HI_0487 is an uncharacterized protein from Haemophilus influenzae. The site considered here is a mostly helical surface, where aromatic side chains and methionines lie between an arginine-rich stretch and several glutamates.

The target sequence is: MRLFKQLERWKIRRQINQSIIDVIFRLRDRLAHYWQADVNTPQVDFMLLHIACSLGRIERGGCVSSLYSEMLEEMQSAVIFPQVLAIHQDLLKLMPFSIPEAEQTYFLANIHSLVLEQKQLKPLK

The starting design, a helical minibinder of 77 residues, is: MADDADEDLTEEERELNAELAEGAIPYFRQMRRNFARSSKKMTDALVAAALDSFLADVRRYYSPDEIAEIKRRVFSE

Folding the sequences together gives this model.
Amino acid sequence: MRLFKQLERWKIRRQINQSIIDVIFRLRDRLAHYWQADVNTPQVDFMLLHIACSLGRIERGGCVSSLYSEMLEEMQSAVIFPQVLAIHQDLLKLMPFSIPEAEQTYFLANIHSLVLEQKQLKPLK
Amino acid sequence: MADDADEDLTEEERELNAELAEGAIPYFRQMRRNFARSSKKMTDALVAAALDSFLADVRRYYSPDEIAEIKRRVFSE
Repeated sequence: MRLFKQLERWKIRRQINQSIIDVIFRLRDRLAHYWQADVNTPQVDFMLLHIACSLGRIERGGCVSSLYSEMLEEMQSAVIFPQVLAIHQDLLKLMPFSIPEAEQTYFLANIHSLVLEQKQLKPLK
Repeated sequence: MADDADEDLTEEERELNAELAEGAIPYFRQMRRNFARSSKKMTDALVAAALDSFLADVRRYYSPDEIAEIKRRVFSE
């Protein structure tokens, strides 16, 4: 997956701006160096593209509908949820603006899937 | 009768569309597998909603037939 090429194409198409691209690479660095993720994977590339789409939408004043409460409850009851939430809250600190709660439900789902794929995710001491 | 995307696309952009679709399909298939411990109906509803949240901003680069094919491939595993 060519993460940078897709982001640059969306910038040329005015779907996102340079500030959003900069945030995406800061998120990637944070995952790699603080959370010790393997960020050289198609999964991480696509997760970052999904976040970039969300940030562009939010900046234009848009928002998607949140996941249904039953789906949220399922994620919140999972054994891994404290880890998913910790990663989510840490990455939110790098966001360029407030992220609506409805959009955050999809970030949580993406991070949940990442945690299941990469068991080594741990904060650097 | 044109079956084109909403935007005029360059050849490189058509290649990027194909790459994006080929990346999205295994991503959401993996999400289906990762959530499969729940009921199948709830898992597929979650993945459908997550896929639609992604497609909300990129569907203008695809024809309706391409969007339908992406969804079919995600859920046909």

Nothing here is measured: the structures are predictions, and every binding outcome is inferred from them. In each round, a script makes one or more swaps in the baseline, the best binder so far.

## Round 1: A loop lysine

The first swap is lysine 40 to serine, in the loop after binder helix 2, where the lysine has no steady target contact. The result is a slight predicted gain, and Ser40 joins the baseline. The serine only grazes target Glu74, which loses its hydrogen bond with binder Ser38, while binder Gln30 gains one to target Gln43. A small adjustment of the loop may be responsible.

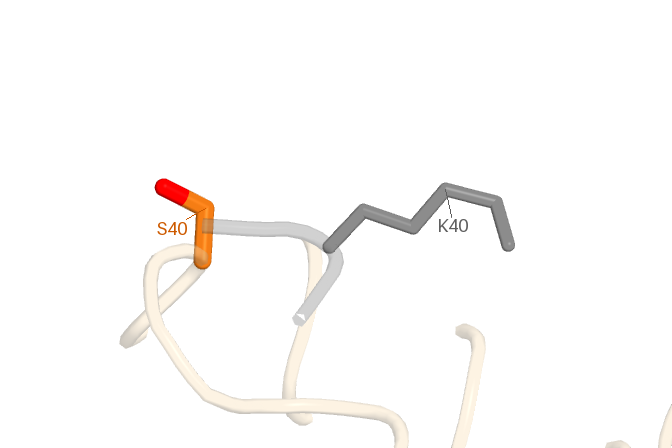
Lysine 40 to serine, with the old side chain (gray) overlaid on the new (orange); target residues, blue in close-ups, are too distant to appear. In every panel, a dashed line is a polar contact in that particular model; the text follows the consensus of the predictions, so the two can differ.

## Round 2: Helices 2 and 3

This round changes glutamate 11 to proline, glycine 23 to alanine and serine 53 to histidine. Glu11 has no steady contact, Gly23 brushes target Phe46, and Ser53 hydrogen-bonds to target His50 and, through backbone, Arg57. Predicted binding is about unchanged, so the baseline stays. His53 adds a hydrogen bond to target Glu103, and Ala23 meets target Met1. Pro11 remains off the interface, but its constraint on the backbone could offset any benefit.

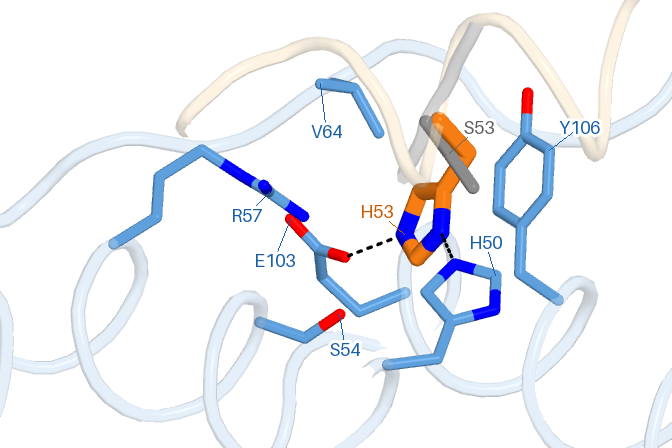
Serine 53 to histidine, with target His50, Arg57, Glu103 and Tyr106.

## Round 3: The loop and position 53

Serine 53 to histidine returns, alongside lysine 41 to glutamate and methionine 42 to glutamine. In the loop, Lys41 grazes target Glu74 and Met42 rests against target Glu70 and Met71. The set is predicted to impair binding and is dropped. The binder shifts, both loop residues lose contact, and His53 keeps only target Val64. Repulsion between binder Glu41 and the target's glutamates is a plausible cause.

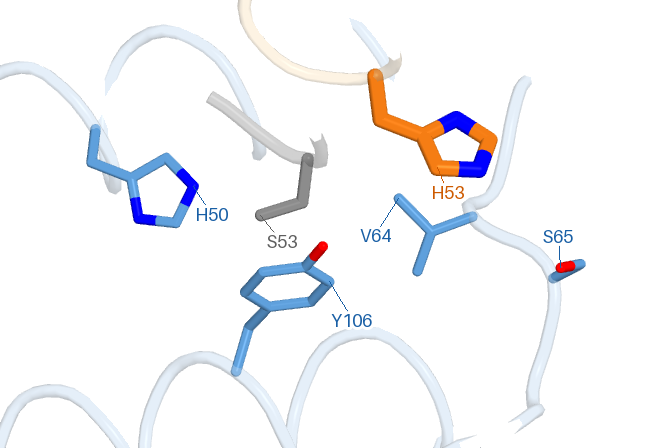
Serine 53 to histidine, with target His50, Val64, Ser65 and Tyr106.

## Round 4: Position 42 alone

Methionine 42 to glutamine now comes alone, replacing the side chain lying against target Glu70 and Met71. There is no clear predicted gain or loss, and the baseline stands. Gln42 keeps both partners, hydrogen-bonds to the glutamate and reaches target Tyr68. The previous loss therefore probably reflects binder Glu41 or the combination.

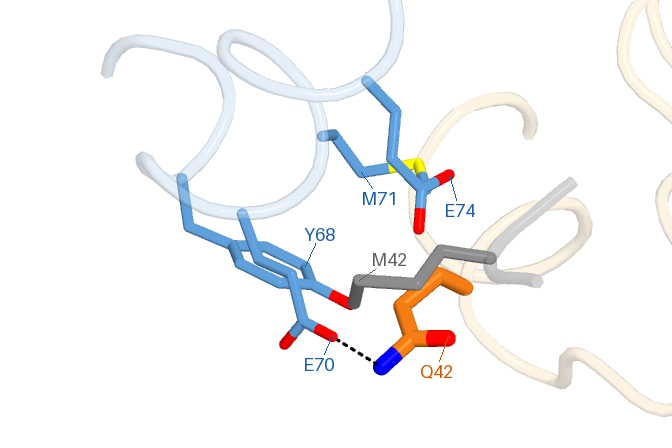
Methionine 42 to glutamine, with target Tyr68, Glu70, Met71 and Glu74.

## Round 5: Along helix 2

The swaps are leucine 16 to histidine, asparagine 34 to threonine and phenylalanine 35 to tyrosine. Leu16 contacts target Gln6 and Arg9, Asn34 hydrogen-bonds to target Ser113 and Glu117, and Phe35 nestles against target Met75, Ala109 and His112.

A large predicted loss rules the set out. His16 keeps its partners, but Thr34 lacks the bonds to target Ser113's backbone and side chain, and Tyr35 leaves target Met75. Threonine may be too short for that network, and tyrosine's hydroxyl may suit a greasy patch poorly, though neither swap is isolated.

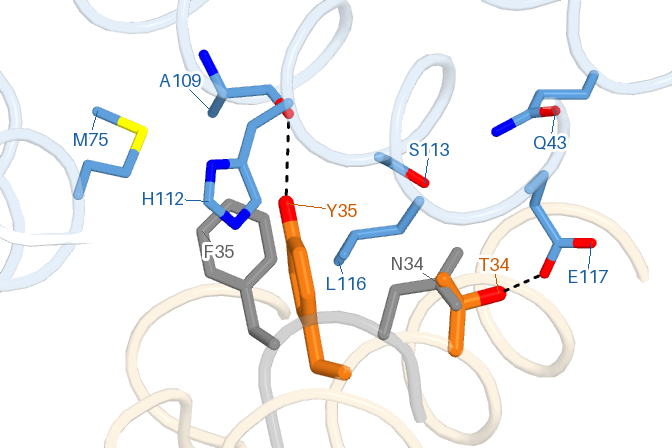
Phenylalanine 35 to tyrosine and asparagine 34 to threonine, with target Met75, His112, Ser113 and Glu117.

## Round 6: From the loop into helix 3

Next come methionine 42 to alanine, alanine 50 to leucine and serine 53 to threonine. Met42 covers target Glu70 and Met71, Ala50 skims target His50 and Tyr106, and Ser53 bonds to target His50 and Arg57. Predicted binding holds level, and nothing is kept. Leu50 fits against target His50, Leu67, Tyr106 and Ala109, but Ala42 makes little contact and Thr53 loses the hydrogen bonds. These effects may cancel.

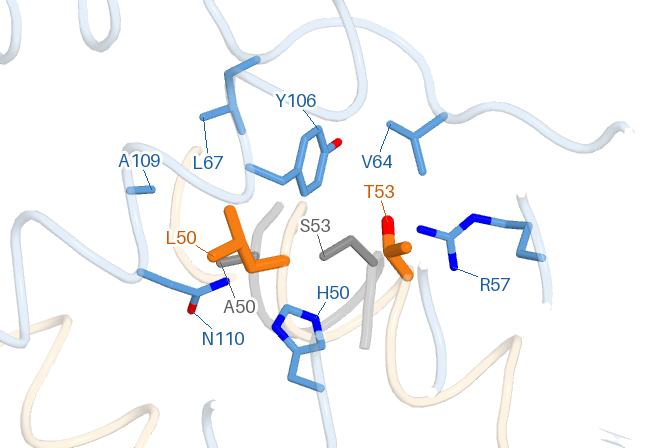
Serine 53 to threonine and alanine 50 to leucine, with target His50, Val64, Leu67 and Tyr106.

## Round 7: Positions 9, 23 and 53

Leucine 9 to phenylalanine accompanies glycine 23 to alanine and serine 53 to histidine. Leu9, in the binder's loop before helix 2, only brushes target Arg9 and Arg13; Gly23 sits near target Phe46, and Ser53 bonds to target His50 and Arg57.

The trio is predicted to improve binding and enters the baseline. Phe9 lies against target Arg13, a common pairing of aromatic ring and arginine, while His53 hydrogen-bonds to target His50, Arg57 and Glu103. Comparison with round 2 suggests that Phe9 helps, that Pro11 masked a benefit, or both.

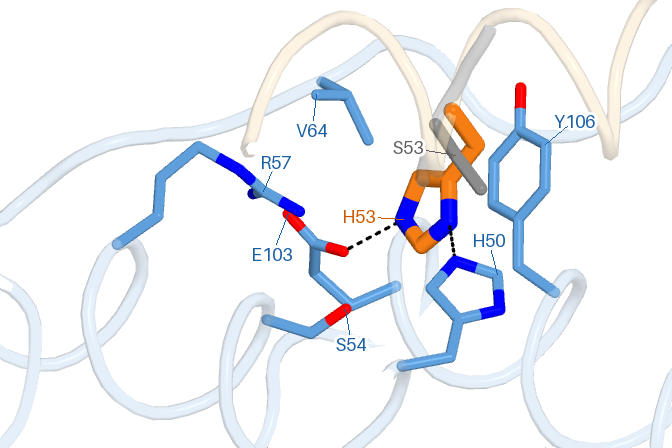
Serine 53 to histidine, with target His50, Arg57, Val64, Glu103 and Tyr106.

## Round 8: The N-terminus

Alanine 2 to aspartate alters a tail residue with no steady target contact. The swap is predicted to be neutral and is left behind. Asp2 finds no partner either, which probably explains the result.

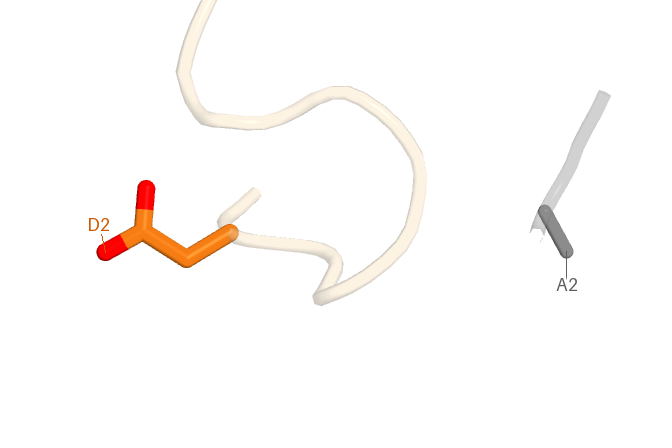
Alanine 2 to aspartate, with the old binder overlaid on the new pose and no target residue in range.

## Round 9: The end of helix 2

Serine 38 to leucine replaces a residue that just reaches target His112 and Leu116. Predicted binding hardly moves, so the serine stays. Leu38 settles against target Glu74, Met75 and Ala78; the contacts do not explain why this extra packing brings no benefit.

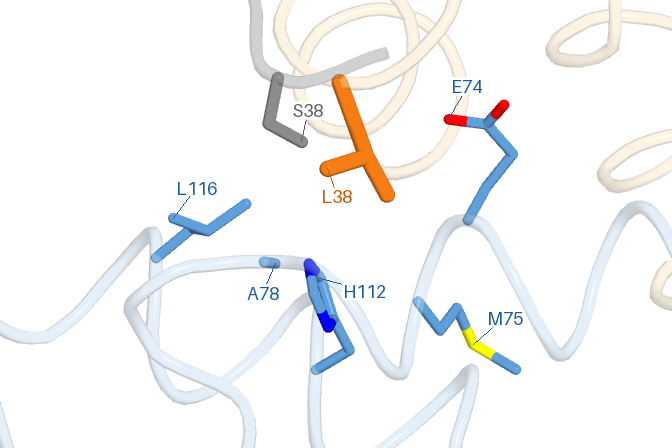
Serine 38 to leucine, with target Glu74, Met75, Ala78, His112 and Leu116.

## Round 10: An aspartate in helix 3

The swap is aspartate 57 to tryptophan. Asp57 forms a salt bridge with target Arg57 and contacts target Gln15 and Cys53. Neither a gain nor a loss is predicted, and the baseline remains. Trp57 spreads onto target Trp10, Ile16, Gly56 and Arg60 as well, so broader packing may simply repay the lost charge pair.

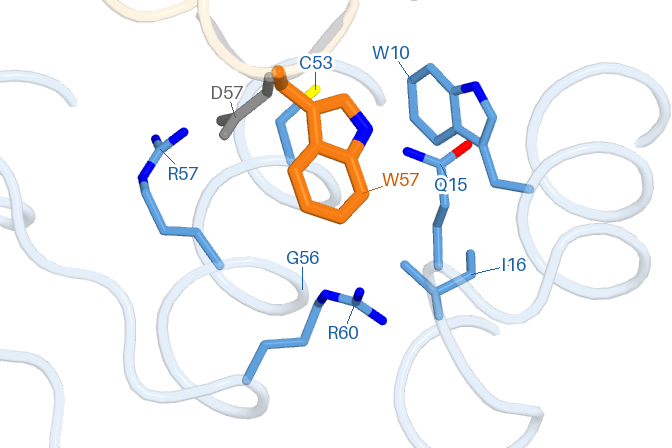
Aspartate 57 to tryptophan, with target Trp10, Gln15, Cys53, Arg57 and Arg60.

## Round 11: Across the interface

This round combines tyrosine 27 to arginine, asparagine 34 to histidine, phenylalanine 54 to glutamine and aspartate 57 to leucine. Tyr27 and Phe54 both press against target Phe46, Asn34 bonds to target Ser113 and Glu117, and Asp57 pairs with target Arg57.

The predicted loss is large, and all are discarded. The binder cannot be placed reliably, so its new contacts are unknown. Putting polar side chains on a hydrophobic patch is a likely cause, but no single swap can be blamed.

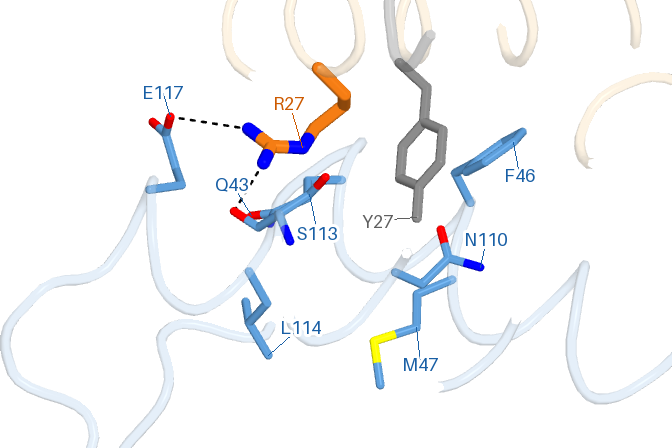
Tyrosine 27 to arginine, with target Gln43, Phe46, Met47 and Asn110.

## Round 12: Valines and glutamines

The swaps are isoleucine 25 to valine, methionine 42 to glutamine, alanine 50 to valine and arginine 60 to glutamine. Ile25 is off the interface, Met42 touches target Glu70 and Met71, Ala50 skims target His50 and Tyr106, and binder Arg60, on helix 3, sits near target Arg13.

Together they are predicted to improve binding slightly, and all carry forward. Val25 has no steady contact, Val50 makes only light ones, and Gln42 meets target Met71 and Glu74. Gln60 removes a close pairing of positive charges, which may contribute.

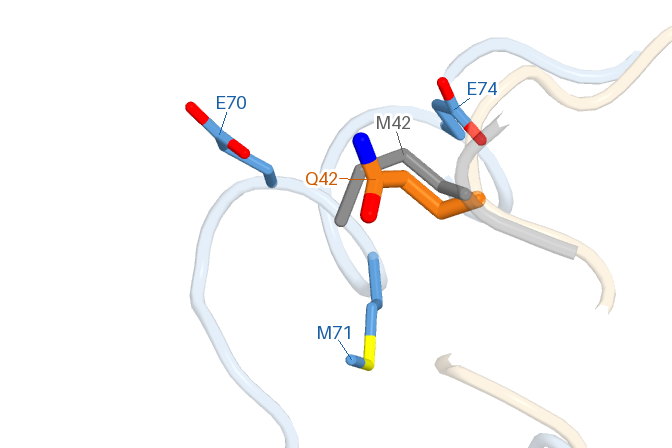
Methionine 42 to glutamine, with target Glu70, Met71 and Glu74.

## Round 13: Tail, loop and helix 4

Methionine 1 to serine, serine 39 to glycine and glutamate 66 to glutamine all replace residues without steady target contacts. A slight predicted gain puts them in the baseline. The new residues also lack partners, so direct contacts cannot explain it. Flexible Gly39 might help the loop settle, since binder Ser38 now reaches target Leu116 and binder Gln42 reaches target Glu70.

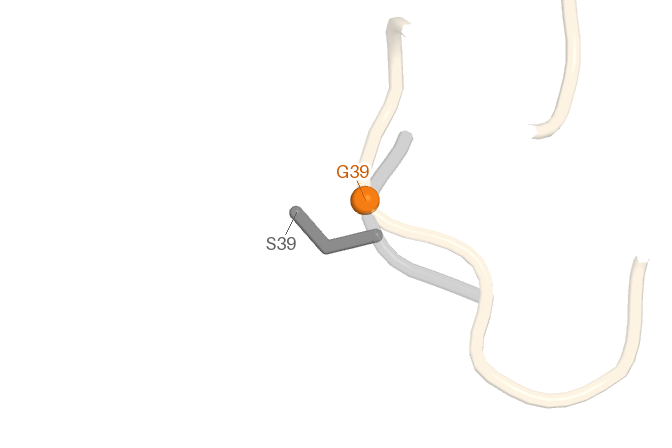
Serine 39 to glycine, with no target residue near enough to show.

## Round 14: Positions 19, 45 and 60

Here the changes are glutamate 19 to glutamine, alanine 45 to isoleucine and glutamine 60 to asparagine. Glu19, on helix 2, forms a salt bridge with target Arg2, while Ala45 and Gln60 graze target Met71 and Gln15, respectively. Binding is predicted to stay much the same, and none is adopted. The salt bridge disappears and Asn60 loses touch, but Ile45 leans on target Met71, perhaps compensating.

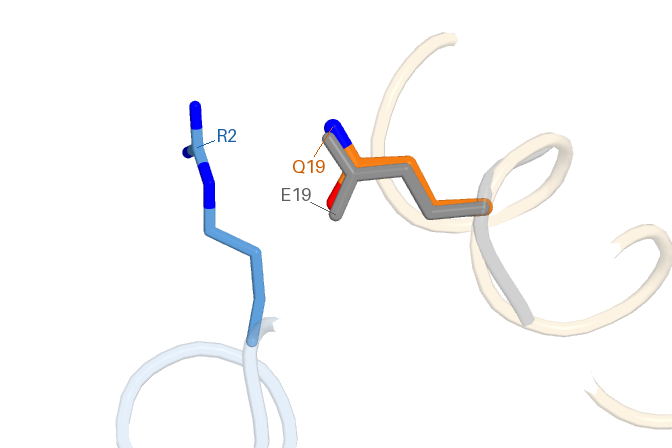
Glutamate 19 to glutamine, with target Arg2.

## Round 15: Helix 2 and the loop

This set is asparagine 17 to isoleucine, glutamate 19 to alanine, methionine 31 to phenylalanine and lysine 41 to alanine. Asn17 bonds to target Arg9, Glu19 pairs with target Arg2, Met31 lies on target Asn110 and Ser113, and Lys41 has a backbone hydrogen bond with target Glu74.

The predicted effect is negligible, leaving the baseline intact. Ala19 loses the salt bridge, but Ile17 rests on target Arg9, Phe31 covers target Ala109 and Ser113, and Ala41 preserves the backbone bond. Nonpolar side chains seem tolerable here.

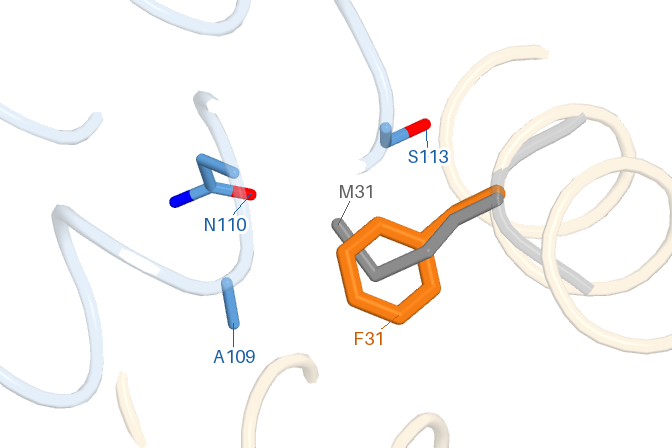
Methionine 31 to phenylalanine, with target Ala109, Asn110 and Ser113.

## Round 16: The two central helices

The swaps are glutamine 30 to histidine, methionine 31 to lysine, alanine 45 to isoleucine and phenylalanine 54 to threonine. Gln30 contacts target Gln43 and Glu117, Met31 covers target Asn110 and Ser113, Ala45 brushes target Met71, and Phe54 fits against target Phe46, His50 and Cys53.

This combination is predicted to impair binding greatly and is rejected. His30 keeps its partners, Ile45 has none, Lys31 trades packing for hydrogen bonds, and Thr54 loses target Cys53. Partly burying a charge and removing an aromatic ring are plausible causes, though neither is tested alone.

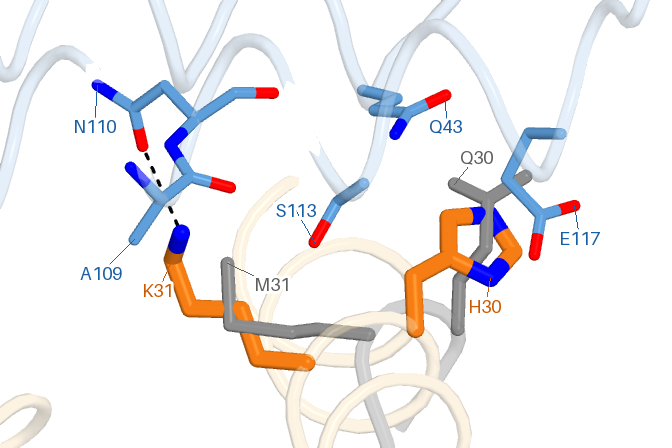
Glutamine 30 to histidine and methionine 31 to lysine, with target Gln43, Asn110, Ser113 and Glu117.

## What this target wants

The best design comes from round 13 and retains the swaps of rounds 1, 7 and 12, adding up to a large predicted gain over the start.

Its sequence is: SADDADEDFTEEERELNAELAEAAVPYFRQMRRNFARSGSKQTDALVAAVLDHFLADVRQYYSPDQIAEIKRRVFSE

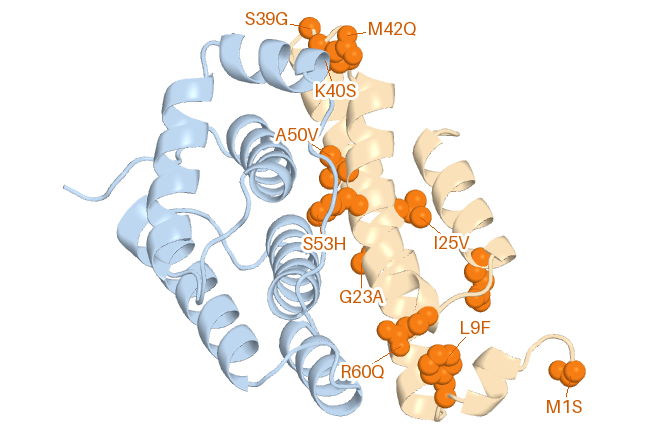
The final complex, with the target pale blue, the binder pale orange and side chains that differ from the start as orange spheres.

The predictions favor a hydrophobic center, with binder Tyr27, Phe28 and Phe54 around target Phe46. Beside it, they favor a nonpolar binder residue 31, Phe35 against target Met75, and the amide of Asn34 bonding to target Ser113 and Glu117. Every large predicted loss changes several of these positions together, so their individual importance is uncertain.

Toward the edges, the favored binder meets target Arg9 with Glu13, and target Arg13 with both Glu13 and aromatic Phe9. Its His53 bonds to target His50, Arg57 and Glu103, while binder position 57 accepts aspartate or tryptophan. Small residues at binder positions 39 and 40 accompany slight predicted gains.

The predictions argue against making the binder's hydrophobic center more polar and, more tentatively, against like charges near target Glu74 or Arg13. Extra bulk alone earns no predicted gain at binder position 38 or 57, so preserving the aromatic center and its neighboring hydrogen bonds comes first.